The surface this nanobody covers is a glycine- and proline-rich loop, with a neighbouring helix and strands, on an S1 RNA-binding domain-containing protein from Streptomyces qinzhouensis.

Target sequence: MPPPLTPRVMAVTTEPQSSEALKHFLNTLRAGEVRTGCVIRVEDREALVELDGFPGPGKALGRIPRGDLTRKAIGHPSEAVSVGQQLTFEVIAVD

Starting nanobody: QVQLQESGGGLVQPGGSLRLSCIASGRTFSIRSMGWFRQVPGKERTFVSGINWSGGSTYYVNSVKGRFTISRDRAKNTVYLQMNSLKPEDTAVYYCAASLKLSEDTYWGQGTQVTVSS

Predicted starting complex, target first:
């Protein structure tokens, strides 16, 4: 049985008021790196996760599209993940 | 809550080394990330290095990459910053910081002065 597809995340800055420190942290990320984080919100077509590793103010957020959460066909991301759930994922892009 | 205590700062010549430590106490099982920031007078604190508490993945700003190494010892609730090849531009107050799972609060230590001067 093949292993599950690793979820893929595009990391984005938090809100327009993102601190310089948070921007510097996000610039440390590279596409293809495997990172961890916690689901903080489940939206209609994607899950929003907070990446681990930044201990400062603000949140390092990433988005996982519904199609990248699981190998199974699903209608809503809540069928695959829940708020508070710890995930391991691959970073695919950094805004 | 979590309390943080830094140590290891001091005066060192360019090219020298220092090792900073930060011990966490309180609700330490909830720690998600720890790391180091630094601040020069008149500027806001800037990110230096971070570590994922459970998985151990590390992050460095470009200006310290290859010279600084962050590590942690979860049994001792301690994060370290090994600073090698120090330069005058590394002079700052270094702050330990922590974030907890499912919390928006940032916890800070008192700061420890690092001075790199001939």
């Amino acid at each position: 049985m093949p292993p599950p597809l690793t979820p893929r995340v595009m990391a984005v800055t938090t809100e327009p008021q993102s601190s310089e420190a948070l921007k510097h942290f996000l610039n440390t990320l590279r596409a293809g790196e495997v990172r961890t984080g916690c689901v903080i919100r489940v939206e209609d077509r994607e899950a929003l996760v907070e990446l681990d590793g930044f201990p400062g103010p603000g949140k390092a957020l990433g988005r996982i599209p519904r199609g990248d959460l699981t190998r199974k066909a699903i209608g809503h991301p809540s069928e695959a993940v829940s708020v508070g759930q710890q995930l391991t994922f691959e970073v695919i892009a950094v805004d | 809550q979590v309390q943080l205590q830094e140590s290891g700062g001091g005066l060192v010549q360019p090219g020298g080394s220092l090792r900073l430590s930060c011990i966490a106490s309180g609700r330490t099982f909830s720690i998600r990330s720890m790391g180091w920031f630094r601040q020069v007078p008149g500027k806001e604190r800037t990110f230096v290095s971070g570590i994922n508490w459970s998985g151990g993945s590390t992050y460095y700003v470009n200006s310290v990459k290859g010279r600084f190494t962050i590590s942690r010892d979860r049994a001792k609730n301690t994060v370290y910053l090994q600073m090698n090849s120090l330069k005058p531009e590394d002079t700052a107050v270094y702050y330990c910081a922590a974030s907890l799972k499912l919390s928006e609060d940032t916890y800070w230590g008192q700061g420890t002065q690092v001075t790199v001067s001939s």

All structures and outcomes here are computed predictions, untested by experiment. Numbering runs sequentially along each chain, not by an antibody scheme. Each mutant is made from the best nanobody so far, called the reference.

What follows from S99Y in CDR3, where the serine rests against target P55?

Predicted binding is far weaker, and no reliable pose emerges. The rigid ring may not fit beside the target loop.

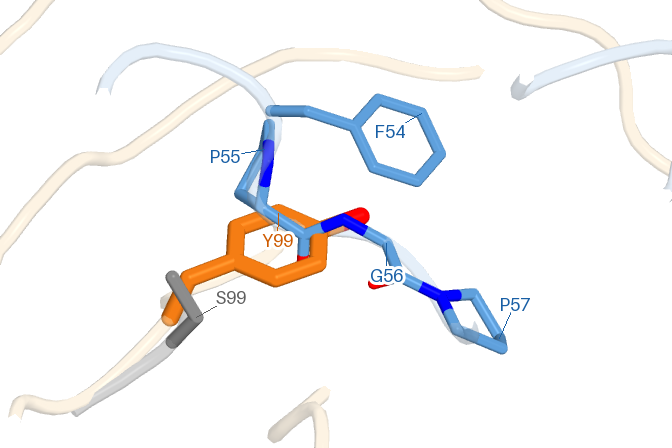
S99Y overlaid on the reference pose near target F54 to P57, with the old side chain gray, the new one orange and target residues blue. Only one of the repeated predictions is pictured each time, with dashes for its possible hydrogen bonds; the text follows the consensus of the predictions, so the two can differ.

How do A98S and S99G fare together, given that A98 only grazes target P55 while S99 lies against it?

The mutant ranks far worse and cannot be placed with confidence. Glycine may loosen CDR3, though either change could be responsible.

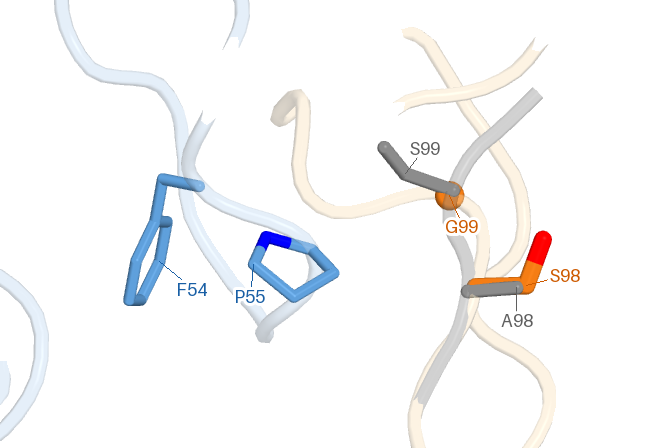
A98S and S99G overlaid on the reference pose beside target F54 and P55.

In CDR1, R32 forms salt bridges with target E50 and D52 and hydrogen bonds to the backbone of L51 and F54. What does R32D do?

It is predicted to be very damaging, leaving no convincing pose. The two target carboxylates probably repel the aspartate.

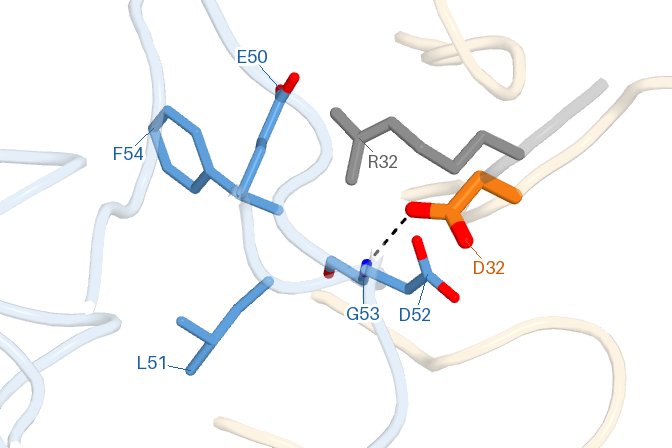
R32D beside target E50 to F54.

In CDR2, I51 brushes target G53, while Y59 contacts target F25, L29 and G53 and hydrogen bonds to R35. What comes of I51S with Y59M?

The pair ranks worse, and its placement is uncertain. Methionine cannot replace the hydroxyl's hydrogen bond, which may matter, as may the loss of isoleucine's bulk.

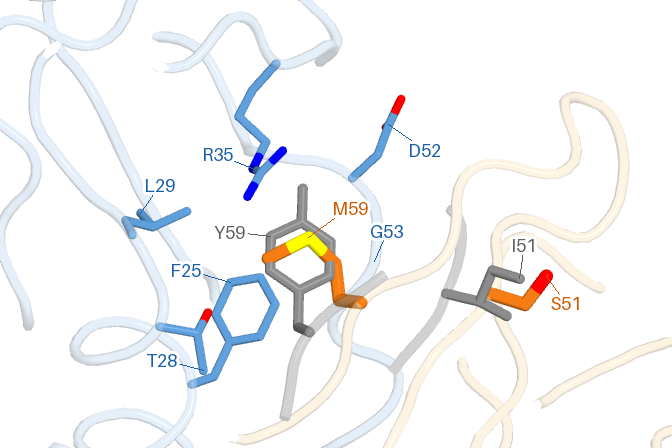
I51S and Y59M near target F25, L29, R35 and G53.

Nanobody G35 lightly touches target P55, and S57 has no stable partner. What is the effect of G35Y with S57Q?

Predicted binding is much weaker, with no dependable pose. A ring replacing glycine plausibly crowds the target loop, but that change is not tested alone.

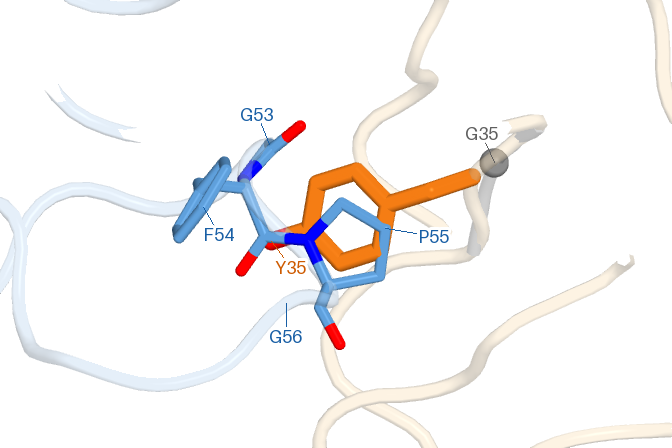
G35Y overlaid on the reference pose near target G53 to G56.

What if Y59H alters the tyrosine beside target F25 and R35, while T106W replaces a CDR3 threonine that touches target P57 and hydrogen bonds to the G56 backbone?

These changes are predicted to destabilize the complex greatly. No clear pose forms; tryptophan may be too large for the threonine's place, and histidine's share is unknown.

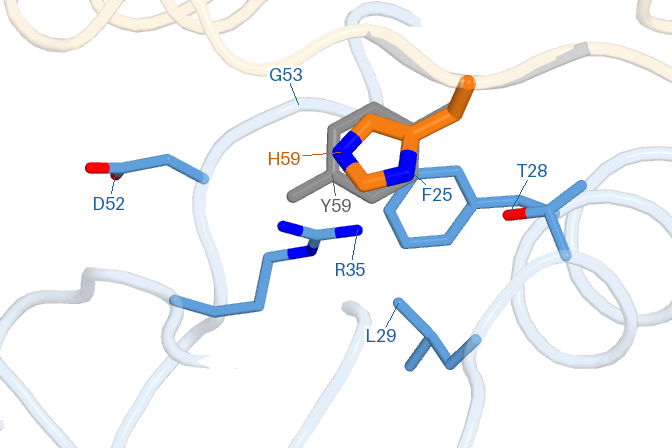
Y59H overlaid on the reference pose near target F25, L29 and R35.

Nanobody S33 hydrogen bonds to the target G53 backbone and, like S99, contacts P55. How does S33A with S99R compare?

It ranks better and becomes the reference. A33 still lies against target G53 and P55, while R99 adds a salt bridge to E50 and hydrogen bonds to the G56 and G58 backbone. Arginine's reach and charge probably outweigh the lost serine bond, although the two changes are not separated.

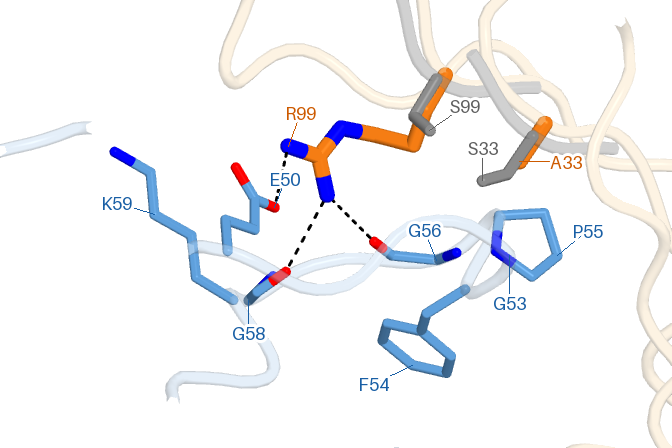
S33A and S99R among target E50, G53, P55, G56 and G58.

Nanobody G50 skims target G53 and P55, and Y59 spans target F25, L29, R35 and G53. What happens with G50N and Y59S?

The pair is predicted to diminish binding sharply. N50 gains contacts with target F25, G53 and P55, but S59 keeps only the R35 hydrogen bond, and nanobody N52 loses its bond to target T36. The new contacts apparently fail to repay the losses.

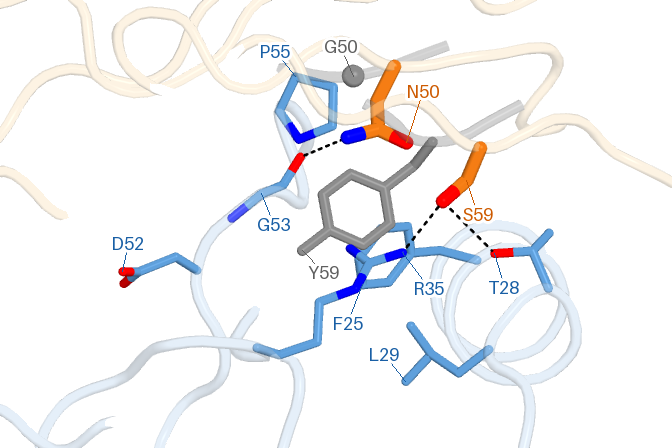
G50N and Y59S near target F25, R35, G53 and P55.

What results from R32P with T106N, replacing the partners of target E50 and D52 and of target G56 and P57?

This mutant ranks far worse and has no trustworthy pose. Proline removes the positive charge and constrains CDR1, a plausible cause, though N106 may contribute.

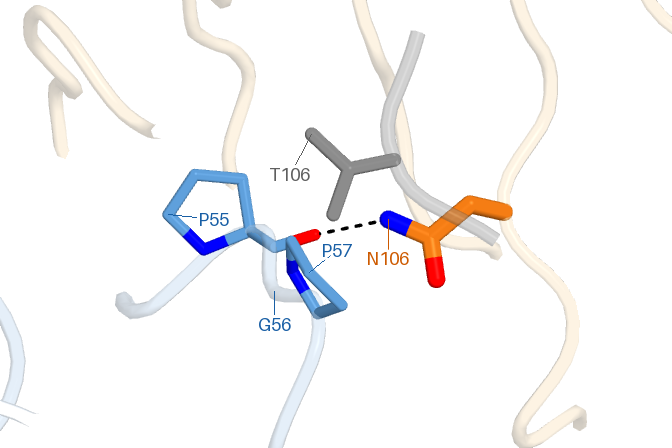
T106N beside target P55, G56 and P57.

Nanobody G50 and I51 both make glancing contact with target G53. How do G50S and I51P perform?

Predicted binding is weaker. S50 hydrogen bonds to the target G53 backbone, but P51 makes no lasting contact, and nanobody N52 loses target T36 and D52. The pair may distort CDR2.

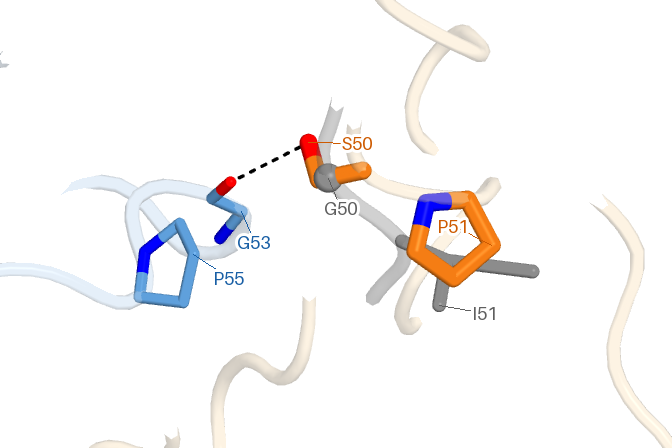
G50S and I51P beside target G53 and P55.

What about R32K with A33V, where arginine pairs with target E50 and D52 and alanine meets G53 and P55?

The changes are predicted to be tolerated, ranking about level, so the reference stays. K32 scarcely reaches target E50, while V33 adds contact with F54. Retained positive charge and extra packing may offset the lost salt bridges.

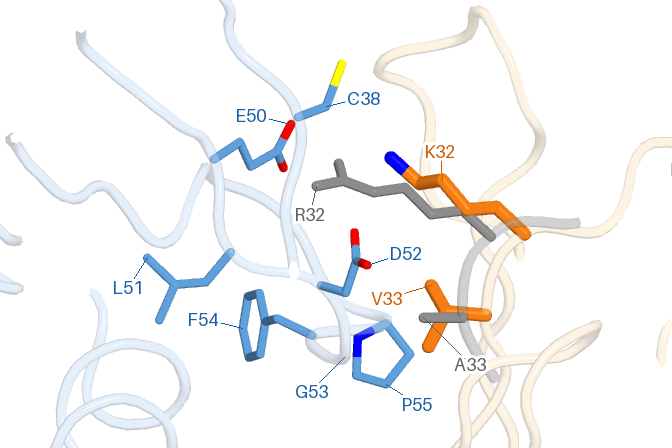
R32K and A33V near target E50, D52, F54 and P55.

How does the complex respond to R32W, at that same acidic patch, plus A97Y, where alanine sits against target P55?

Predicted binding is far weaker, and the pose is unresolved. Lost charge, crowding of the proline, or both could explain it.

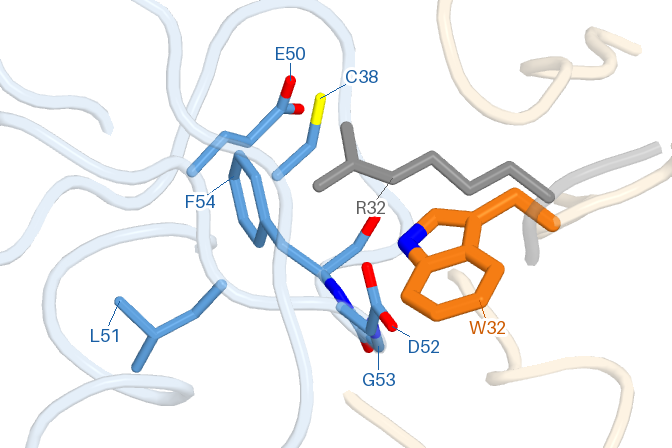
R32W near target C38, E50 and D52.

G55 in CDR2 has no consistent contact with the target. What does G55D bring?

It is predicted to boost binding and is carried into the reference. D55 only grazes target T36, and nanobody N52 loses contact with target D52, so the contacts do not explain the gain.

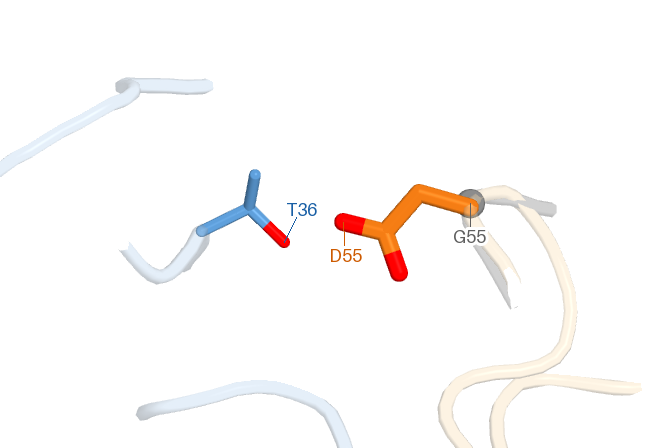
G55D beside target T36.

Nanobody N52 hydrogen bonds to target T36, and E104 forms a salt bridge with target K59. Where do N52Y and E104W lead?

They lead to a far worse rank. Y52 hydrogen bonds to target D52 instead, W104 finds no steady partner, and nanobody R32 loses its salt bridge to target E50. The tyrosine may disturb the arrangement around the acidic patch.

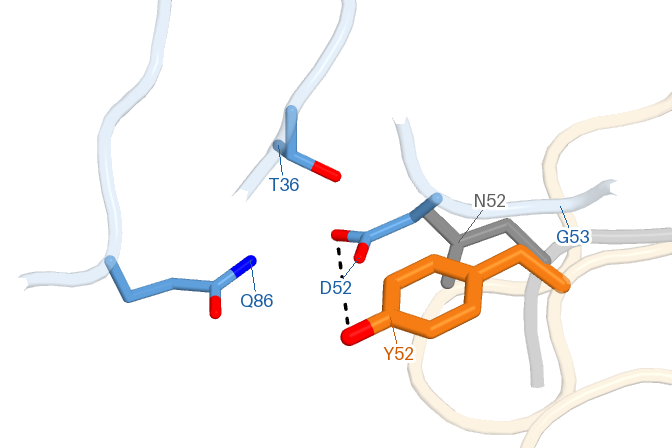
N52Y near target T36, D52 and G53.

What do R99Y and E104R do, when R99 engages target E50 and the loop backbone and E104 pairs with target K59?

Together they are predicted to be highly damaging, with no credible pose. Tyrosine probably cannot reproduce arginine's polar network, and R104 may repel target K59.

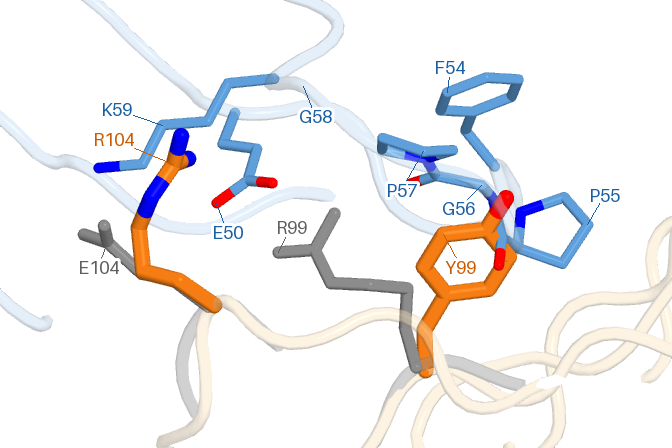
R99Y and E104R overlaid on the reference pose near target E50, G56, G58 and K59.

And what of R99Q alone, replacing the arginine that links target E50, G56 and G58?

Predicted binding is much weaker, and the nanobody cannot be reliably positioned. Shorter and neutral, glutamine presumably cannot bridge the carboxylate and the loop.

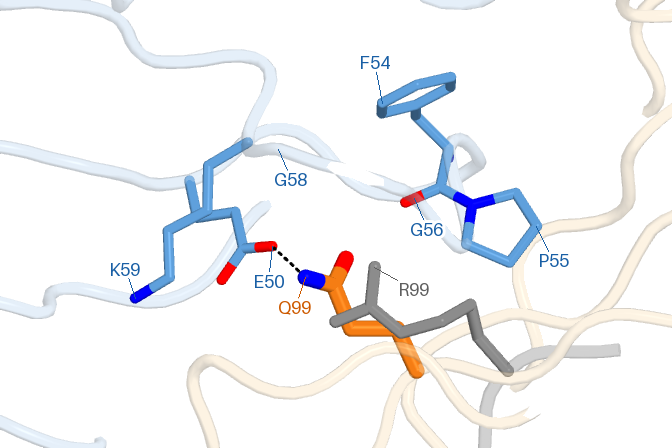
R99Q near target E50, G56 and G58.

Nanobody D55 brushes target T36, while E104 pairs with target K59. How does D55S with E104G rank?

It ranks about the same, and the reference is kept. Neither new residue holds a stable contact, suggesting that the K59 salt bridge is dispensable and that position 55 need not be acidic.

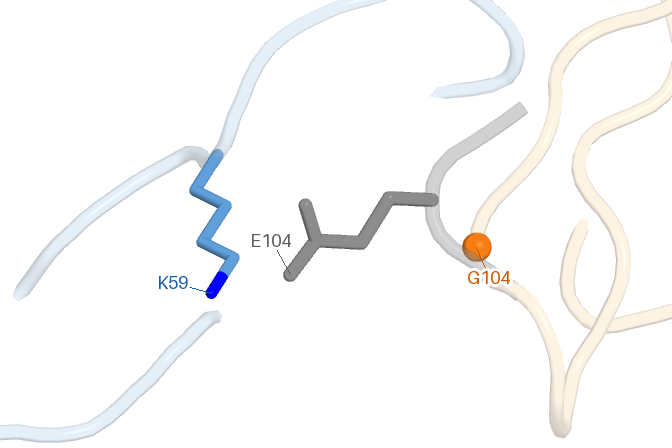
E104G beside target K59.

What happens when N52T replaces the hydrogen bond partner of target T36, and Y59N removes the ring lying across target F25, L29, R35 and G53?

The pair is predicted to stabilize the complex, and both changes enter the reference. T52 makes only faint contacts, while N59 touches target F25 and hydrogen bonds to T28 and R35. Nanobody S57 and the T58 backbone also engage R35, so the smaller side chains may let CDR2 settle closer.

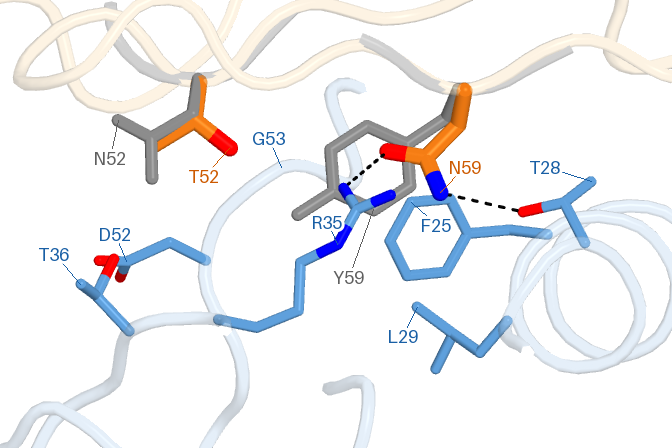
N52T and Y59N near target F25, T28, R35 and T36.

Nanobody A33 meets target G53 and P55, and N59 bonds to target T28 and R35. What is the result of A33F with N59M?

The mutant ranks far worse. F33 spreads over target D52 to P55 and M59 contacts F25, L29 and R35, but the hydrogen bonds from position 59 vanish, as do the S57 and T58 contacts with target R35. Added nonpolar bulk seems a poor substitute for that polar network.

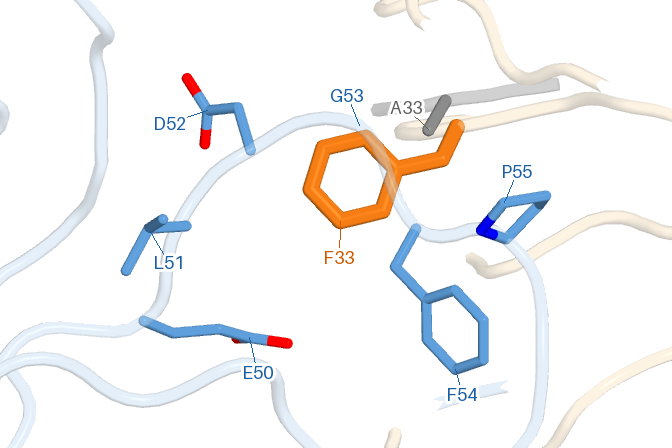
A33F beside target E50 to P55.

The best design overall carries S33A, N52T, G55D, Y59N and S99R. It ranks far better than the start and has a confidently predicted interface.

Final sequence: QVQLQESGGGLVQPGGSLRLSCIASGRTFSIRAMGWFRQVPGKERTFVSGITWSDGSTNYVNSVKGRFTISRDRAKNTVYLQMNSLKPEDTAVYYCAARLKLSEDTYWGQGTQVTVSS

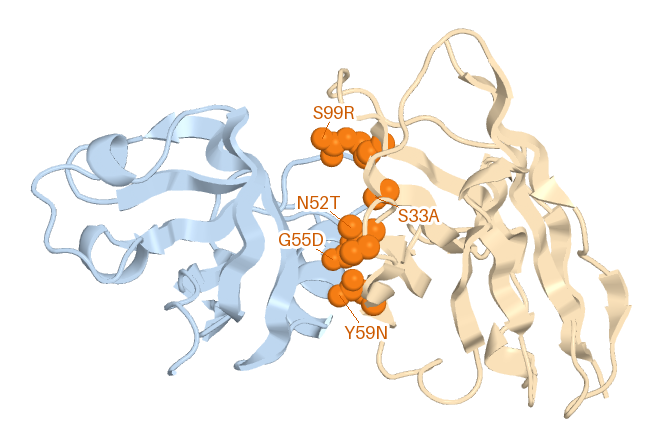
The final complex, with the target pale blue, the nanobody pale orange and side chains that differ from the start as orange spheres.

The predictions favor a binder that surrounds the target's F54 to G58 loop and brings positive charge to E50 and D52. Arginine is the preferred residue at nanobody position 99, where it reaches both E50 and the loop backbone. Arginine also suits position 32, with lysine tolerated alongside A33V. Framework F37, F47 and W108, never varied, supply aromatic packing against the helix and loop, and T106 hydrogen bonds to the loop backbone.

Small residues are favored at nanobody positions 33, 35, 50 and 97, around target P55. In CDR2, the compact polar pair T52 and N59 is preferred, with N59 bonding to target T28 and R35. Aspartate ranks above glycine at nanobody position 55 for no evident reason, and E104 appears optional. The predictions argue against negative charge at 32 and against replacing R99. They also disfavor proline at 32 or 51 and aromatic rings at 32, 33, 35, 52, 97 or 106, although that evidence comes from paired changes.